Interviewer: A lone aspartate stands out among the loops that form this site on bacterial serine acetyltransferase. The binder is a nanobody, numbered sequentially rather than by an antibody scheme.

The target: MMPHPNGIVVHPDAVIGPNCLFFQQVTIGTGPVSGTPVINGHVDIGAGARVLGGVTIGAHARIGANAVVIGDIPEHATAVGIPARVISHGEESRAIESIG

The starting nanobody: QVQLVESGGGLVQAGGSLRLSCAASGFTISSKTMAWYRQAPGKEREWVAAIQGSGGTTRYADSVKGRFTISRDNAKNTVYLQMNSLKPEDTAVYYCNVNTIDPDGGITHYWGQGTQVTVSA

Predicted structure:
């Protein structure tokens, strides 16, 4: 049985959509909300982030490095922090980048 | 080799029902999380429902909760999607899916060719 050489741990019951990018030390597992995560497609999860419990991550969401996600994240949202919170929605517009 | 073949799609009036089947070969579905996705014209493929390998727990997208039921028959190595109370917005090609998680954290997705569901008003 081989270890997890890049530190990524994914619970076998998690639903992982296509074209996701998980950086090193990401954990997808159980947490305060019963169940395991559903992560939709095209989600980027930054290094060291944790997605825990029966939460749903919307397609094209971006999870910041070291964030701890214990609630649902809308599609196209960027979420950061501990606990993670949404800092932008629908990141197709450059106008969001100037608000800081 | 992993192969998934969907069937059961068709044309149905709003409020009607359909049952989709996904016959799997090349692996045993009882140990894997199996999922249904759908793709409407001009839209990205979206997750619909999943059934977990361990314990058989089911999960559903909000848009289909209470109307769709995922199930499996391990003896037939087949996953089903019972779709009730169908709406025009359910019109899509429905795809069966399984993924594998490599020891290094990589994820490989396997898809069927899809089955068309068309819901008329």
């Amino acid at each position: 049985m081989m270890p997890h050489p890049n530190g990524i741990v994914v619970h076998p019951d998690a639903v992982i959509g296509p074209n996701c990018l998980f950086f090193q030390q990401v954990t997808i597992g159980t947490g305060p909300v019963s169940g395991t995560p559903v992560i939709n497609g095209h989600v980027d999860i930054g290094a060291g982030a944790r997605v825990l419990g029966g939460v749903t991550i919307g397609a094209h969401a971006r999870i910041g490095a070291n964030a701890v996600v214990i609630g649902d994240i809308p599609e196209h949202a960027t979420a950061v922090g501990i606990p993670a919170r949404v800092i932008s929605h629908g990141e197709e517009s450059r106008a969001i980048e100037s608000i800081g | 080799q992993v192969q998934l073949v969907e069937s059961g799609g068709g044309l149905v009036q709003a409020g009607g029902s359909l049952r989709l089947s996904c016959a799997a070969s090349g692996f045993t579905i009882s140990s894997k999380t199996m999922a249904w996705y759908r793709q409407a014209p001009g839209k990205e493929r979206e997750w619909v429902a999943a059934i977990q390998g361990s314990g058989g727990t089911t999960r559903y997208a909000d848009s289909v909760k209470g109307r769709f039921t995922i199930s499996r028959d391990n003896a037939k190595n087949t996953v089903y999607l019972q779709m009730n109370s169908l709406k025009p917005e359910d019109t899509a090609v429905y795809y069966c899916n399984v993924n594998t998680i490599d020891p290094d954290g990589g994820i490989t997705h396997y898809w069927g060719q899809g089955t068309q569901v068309t819901v008329s008003a």

How do they meet?

Designer: All structures and binding effects here are computed, not measured. That aspartate, the target's Asp13, meets the binder's CDR2, which also reaches the target's Thr36 and Val38. CDR3 lies along the target's Ile16 to Pro18, with framework contacts on either side.

Interviewer: Does Arg59Ser weaken the interaction?

Designer: Yes, it is predicted to weaken it greatly. Arg59, in CDR2, hydrogen-bonds to the backbone of the target's Thr36 and rests against Val38. Serine is probably too short for either job, and no reliable bound arrangement emerges.

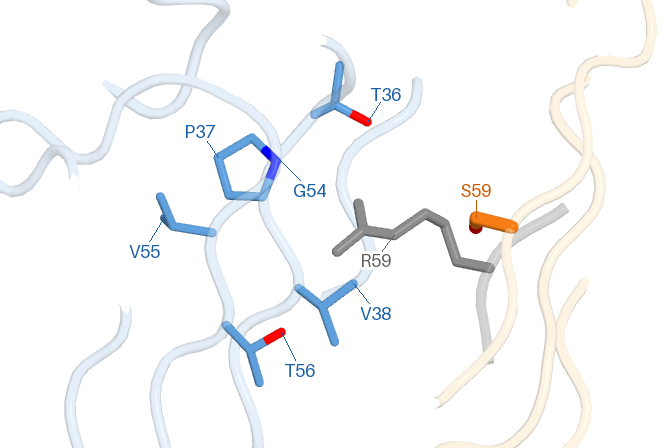
Arg59Ser near the target's Thr36, Val38 and Gly54 to Thr56, with the old side chain gray, the new one orange and target residues blue. The close-ups each come from a single predicted structure, whose polar contacts are dashed; the text goes by what most predictions agree on, which may be fewer bonds.

Interviewer: Would you expect Gln52Lys to bind less well than the current lead?

Designer: Yes, far weaker binding is predicted. Gln52, in CDR2, touches the target's Asp13 and hydrogen-bonds to Thr36. Lysine might seem to suit the aspartate, but the complex becomes uncertain. Perhaps the site needs an amide, which both donates and accepts hydrogen bonds.

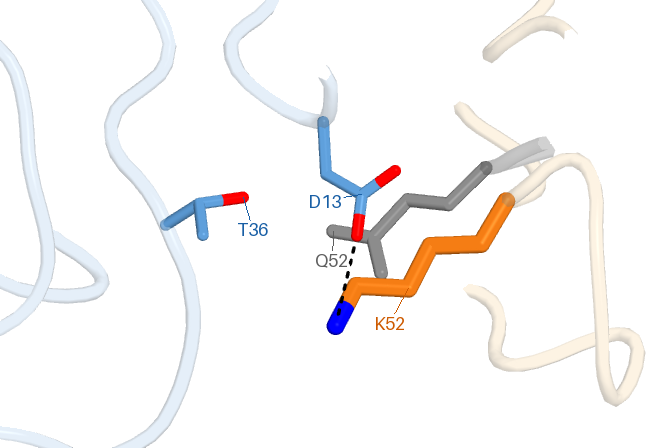
Gln52Lys beside the target's Asp13 and Thr36.

Interviewer: If I order Thr33Asn, should it bind better or worse?

Designer: Better, by prediction, and it becomes the current lead. Thr33, in CDR1, only grazes the target's Pro12 to Val15. Asparagine hydrogen-bonds to the backbone of Pro12 and Ala14 and lies against Asp13 and Val15, so its longer reach seems useful. The binder's Trp47 also gains contact with the target's Asn40, and Arg59 bonds to the backbone of the target's Gly54 and Val55.

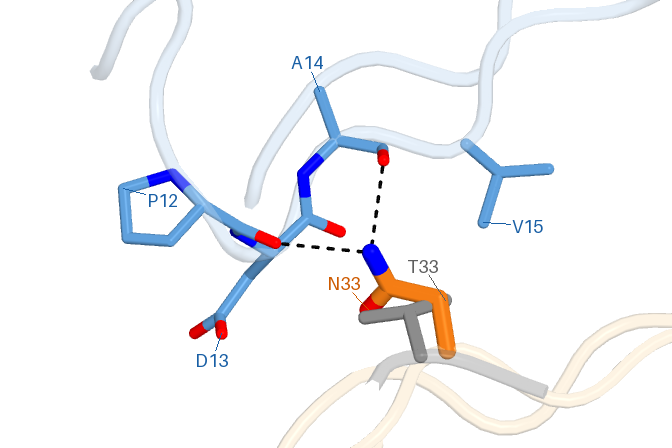
Thr33Asn beside the target's Pro12 to Val15.

Interviewer: Would Asn99Trp outcompete the current lead?

Designer: No, it is predicted to lose. Asn99, in CDR3, hydrogen-bonds to the backbone of the target's Ala14. Tryptophan keeps that bond and adds contact with Val10, Pro12 and Ile16. Other contacts shift, though, and the binder's Asn33 loses its hold on the target's Pro12 and Val15. The large ring may disturb its neighbors.

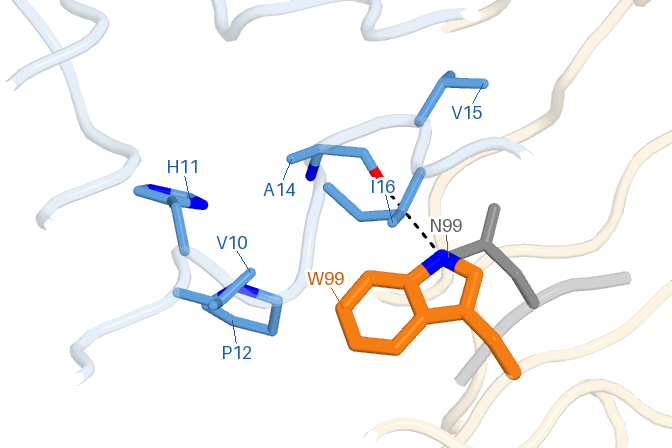
Asn99Trp among the target's Val10, Pro12, Ala14 and Ile16.

Interviewer: Does Ile107Pro hurt binding?

Designer: Yes, the prediction is that it hurts. Both residues touch the target's Ile16 from CDR3, but with proline the binder's Asn99 loses its bond to the target's Ala14. Proline's constrained backbone may reshape the loop.

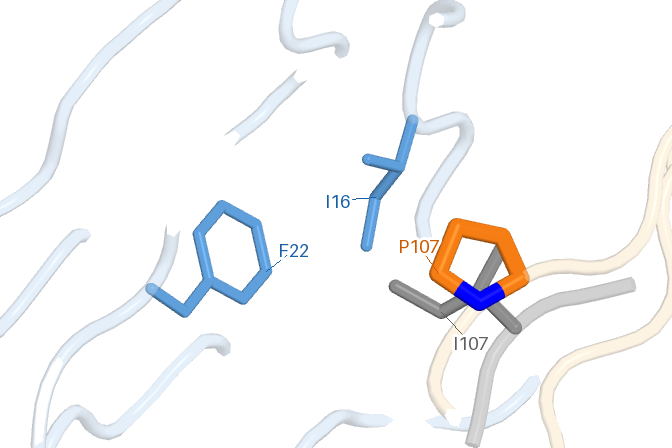
Ile107Pro near the target's Ile16 and Phe22.

Interviewer: Does Gly53Ser reduce binding?

Designer: Yes, modelled binding falls sharply. Gly53, in CDR2, just brushes the target's Asp13, and the serine variant cannot be placed with confidence. There may be little room here, or the loop may need a shape that glycine adopts most easily.

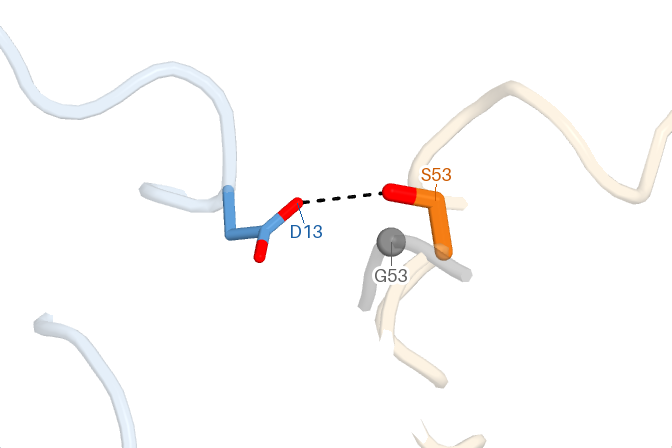
Gly53Ser beside the target's Asp13.

Interviewer: Do Gln52Trp, Arg59Tyr and Ile107Ser together weaken the interaction?

Designer: Yes, severely in the prediction, with no dependable docking. In the current lead, Gln52 bonds to the target's Asp13 and Thr36, Arg59 to Thr36 and Gly54 through Thr56, and Ile107 covers Ile16. Aromatic rings probably cannot reproduce those bonds, and serine offers little nonpolar surface, but the blame cannot be divided.

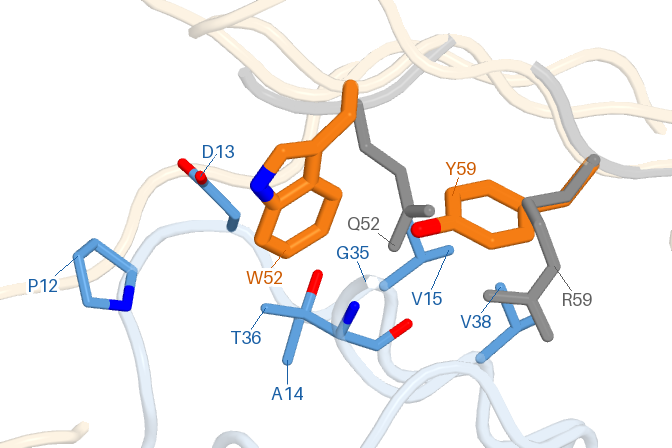
Gln52Trp and Arg59Tyr, laid onto the earlier design's pose, near the target's Asp13, Val15, Thr36 and Val38.

Interviewer: Are Gly53Ala, Pro103Ala and Ile107Val combined predicted to bind less well than the current lead?

Designer: Yes, much weaker binding is predicted. Ala53 still skims the target's Asp13 and Val107 still meets Ile16, while Ala103, in CDR3, gives up proline's faint touch on His4. The binder's Gln52 also loses the target's Val15, and Asn99 its bond to Ala14. Trouble at position 53 would fit the serine result, but this variant doesn't isolate it.

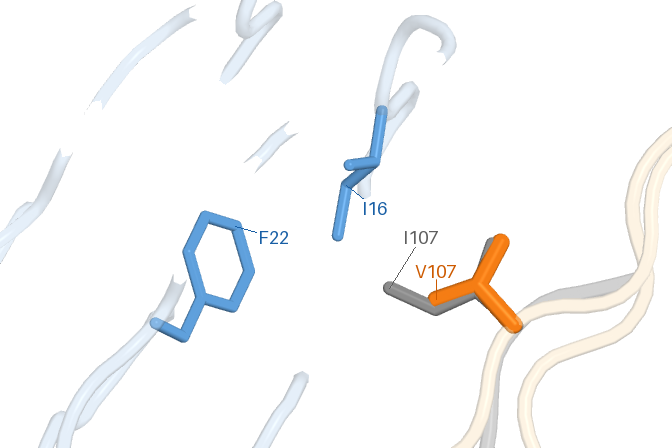
Ile107Val near the target's Ile16 and Phe22.

Interviewer: Is Gln52Leu a better or worse binder to order?

Designer: Far worse, as computed, and without a convincing complex. Leucine is similar in size and might suit the target's Val15, but it cannot make glutamine's hydrogen bonds to Asp13 and Thr36.

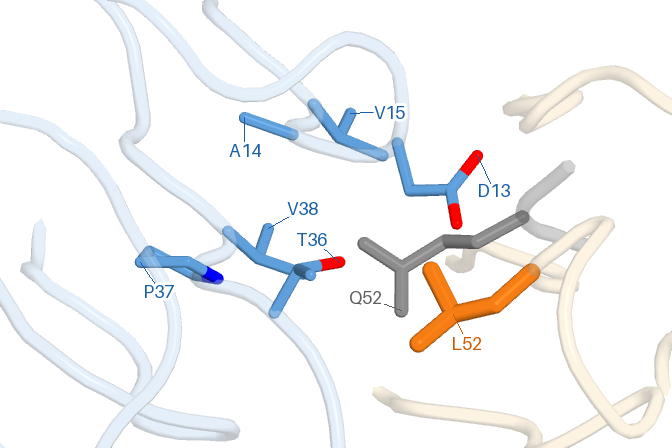
Gln52Leu near the target's Asp13, Val15 and Thr36.

Interviewer: Would Thr58Leu outcompete the current lead?

Designer: Yes, it is predicted to, and it is carried forward. Neither residue at this CDR2 position makes steady contact with the target, so the contacts don't explain the gain.

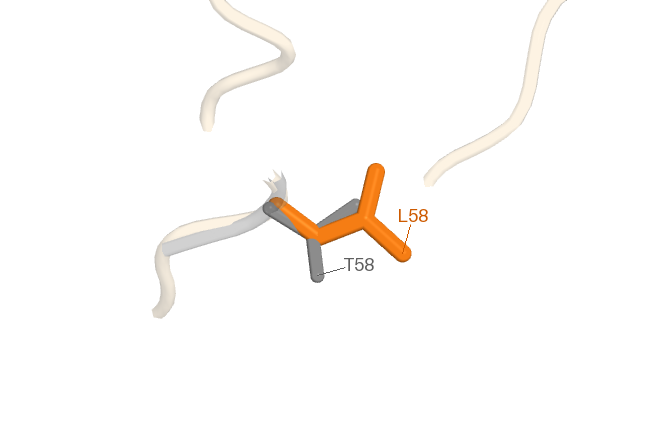
Thr58Leu, with no target residue close enough to be drawn.

Interviewer: Does Gln52Ile hurt binding?

Designer: Yes, predicted binding suffers badly. In the current lead, Gln52 bonds to the backbone of the target's Asp13, Thr36 and Pro37, and to the Thr36 side chain. Isoleucine has no polar group to offer them, and its placement is unresolved.

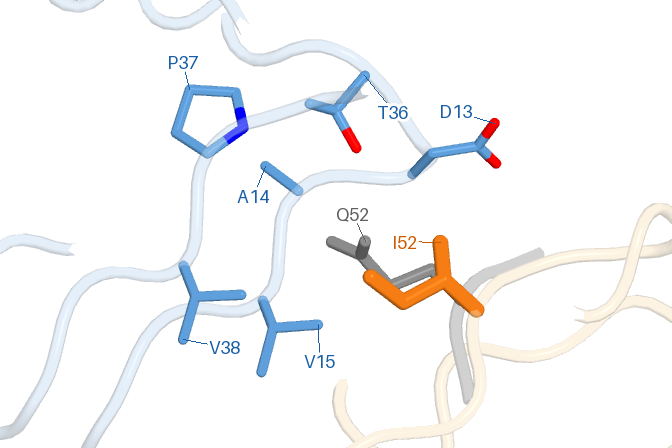
Gln52Ile near the target's Asp13, Thr36 and Pro37.

Interviewer: Does His109Phe reduce binding?

Designer: Yes, it is expected to. His109, in CDR3, hydrogen-bonds to the backbone of the target's Ile16 and lies against Gly17. Phenylalanine spreads across Ile16 to Pro18 but cannot make that bond. Although the binder's Asn99 picks up a bond to Ile16, the exchange apparently doesn't pay.

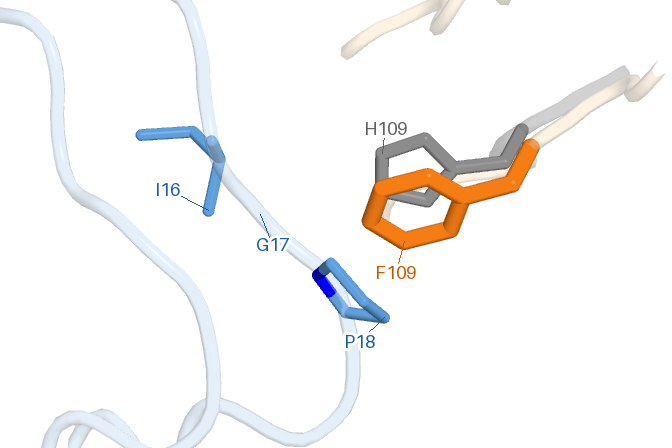
His109Phe beside the target's Ile16, Gly17 and Pro18.

Interviewer: Do Asn33Ser, Asn99Gln and Asp104Tyr together weaken the interaction?

Designer: No, the modelled interaction tightens, and this becomes the current lead. Ser33 trades asparagine's contacts for a bond to the backbone of the target's Asp13. The longer Gln99 bonds to the backbone of Ile16 as well as Ala14. In CDR3, Tyr104 settles against the target's Pro5, which aspartate hardly reached, and aromatic rings often pair well with proline. No one change can be given the credit.

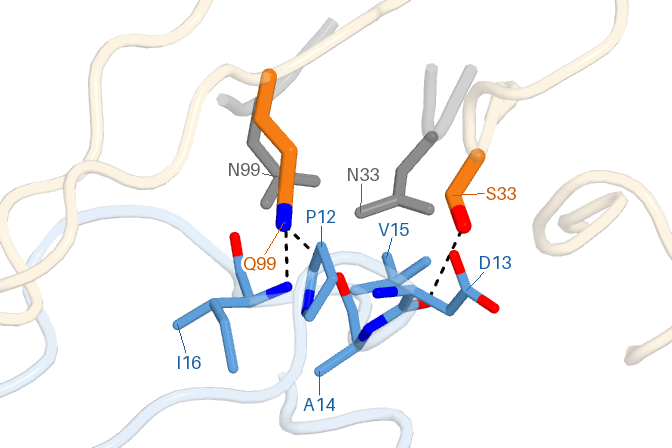
Asn33Ser and Asn99Gln along the target's Pro12 to Ile16.

Interviewer: Would you expect Gln52Pro to bind less well?

Designer: Yes, far less well by prediction. Proline touches the target's Asp13 but loses glutamine's hydrogen bonds and its contact with Val15, and the binder's Ile101 leaves the target's Pro12. New bonds from the binder's Gly53 and Ser54 to Asp13 seem unable to replace the bridge to Thr36.

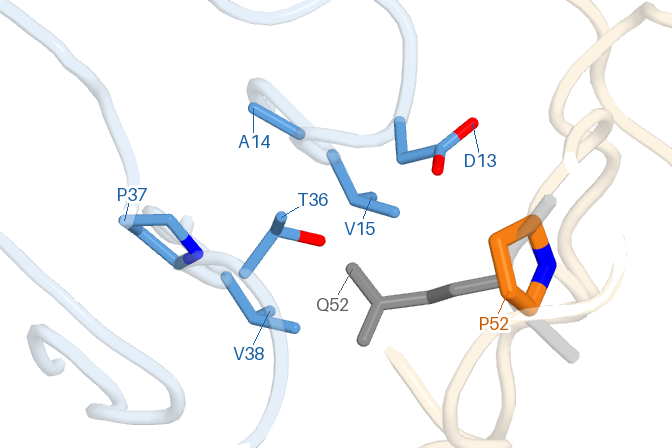
Gln52Pro near the target's Asp13, Val15 and Thr36.

Interviewer: Would Gly53Lys be better or worse to order?

Designer: Much worse, according to the prediction. Lysine makes fuller contact with the target's Asp13 than glycine does, but no salt bridge appears. As with serine, a side chain here may strain the loop.

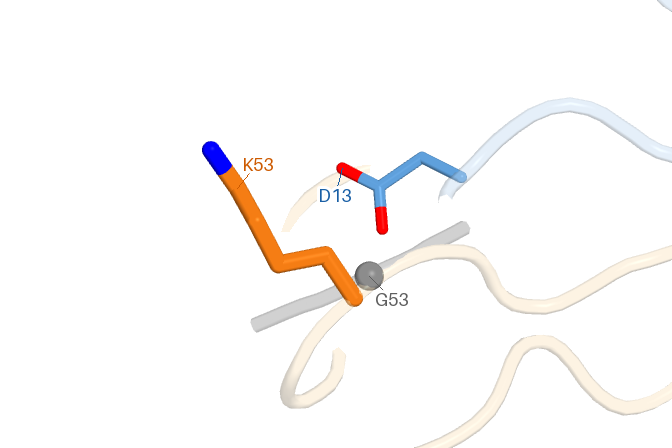
Gly53Lys beside the target's Asp13.

Interviewer: Would Ser33His outcompete the current lead?

Designer: No, it is expected to lose heavily. Serine bonds to the backbone of the target's Asp13, whereas histidine yields no trustworthy complex. Its ring may be too bulky for a spot that accepts threonine, asparagine and serine.

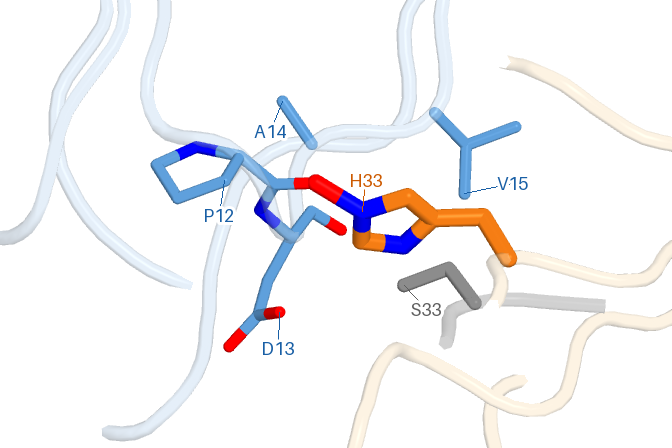
Ser33His beside the target's Pro12 to Val15.

Interviewer: Which design comes out best overall?

Designer: The one carrying Thr33Ser, Thr58Leu, Asn99Gln and Asp104Tyr relative to the start. It is predicted to bind far better, with a confidently modelled interface.

Its sequence: QVQLVESGGGLVQAGGSLRLSCAASGFTISSKSMAWYRQAPGKEREWVAAIQGSGGTLRYADSVKGRFTISRDNAKNTVYLQMNSLKPEDTAVYYCNVQTIDPYGGITHYWGQGTQVTVSA

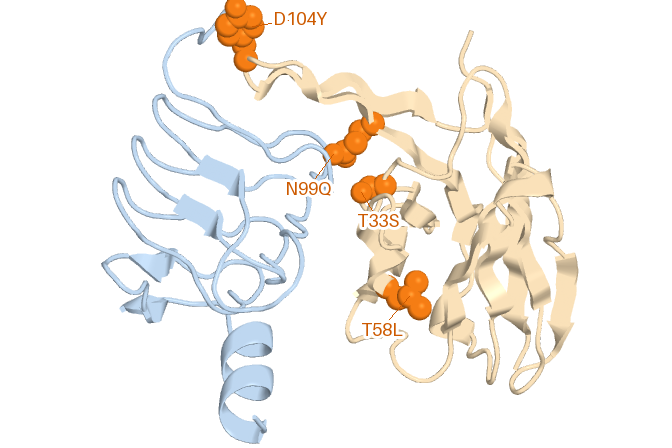
The final complex, with the target pale blue, the binder pale orange and side chains that differ from the start as orange spheres.

Interviewer: What does this target want from a binder?

Designer: The predictions favor polar side chains that reach the backbone of its loops. On the binder, that means Gln52 bridging the target's Asp13 and Thr36, Arg59 spanning Thr36 and Gly54 to Thr56, and a small polar residue at 33, an amide at 99 and His109 along the target's Asp13 to Ile16.

Around these, the favored design sets Ile101 against the target's Val10 and Pro12, Tyr104 against Pro5 and Ile107 against Ile16. Framework residues Trp47 and Glu44 meet the target's Val38 and His60, though neither is varied. Leu58 is favored for reasons that remain unclear.

The predictions argue against replacing the binder's Gln52 or Gly53, shortening Arg59, putting bulky rings at 33 or 99, or placing proline at 107. Extra nonpolar contact does not appear to make up for lost backbone hydrogen bonds.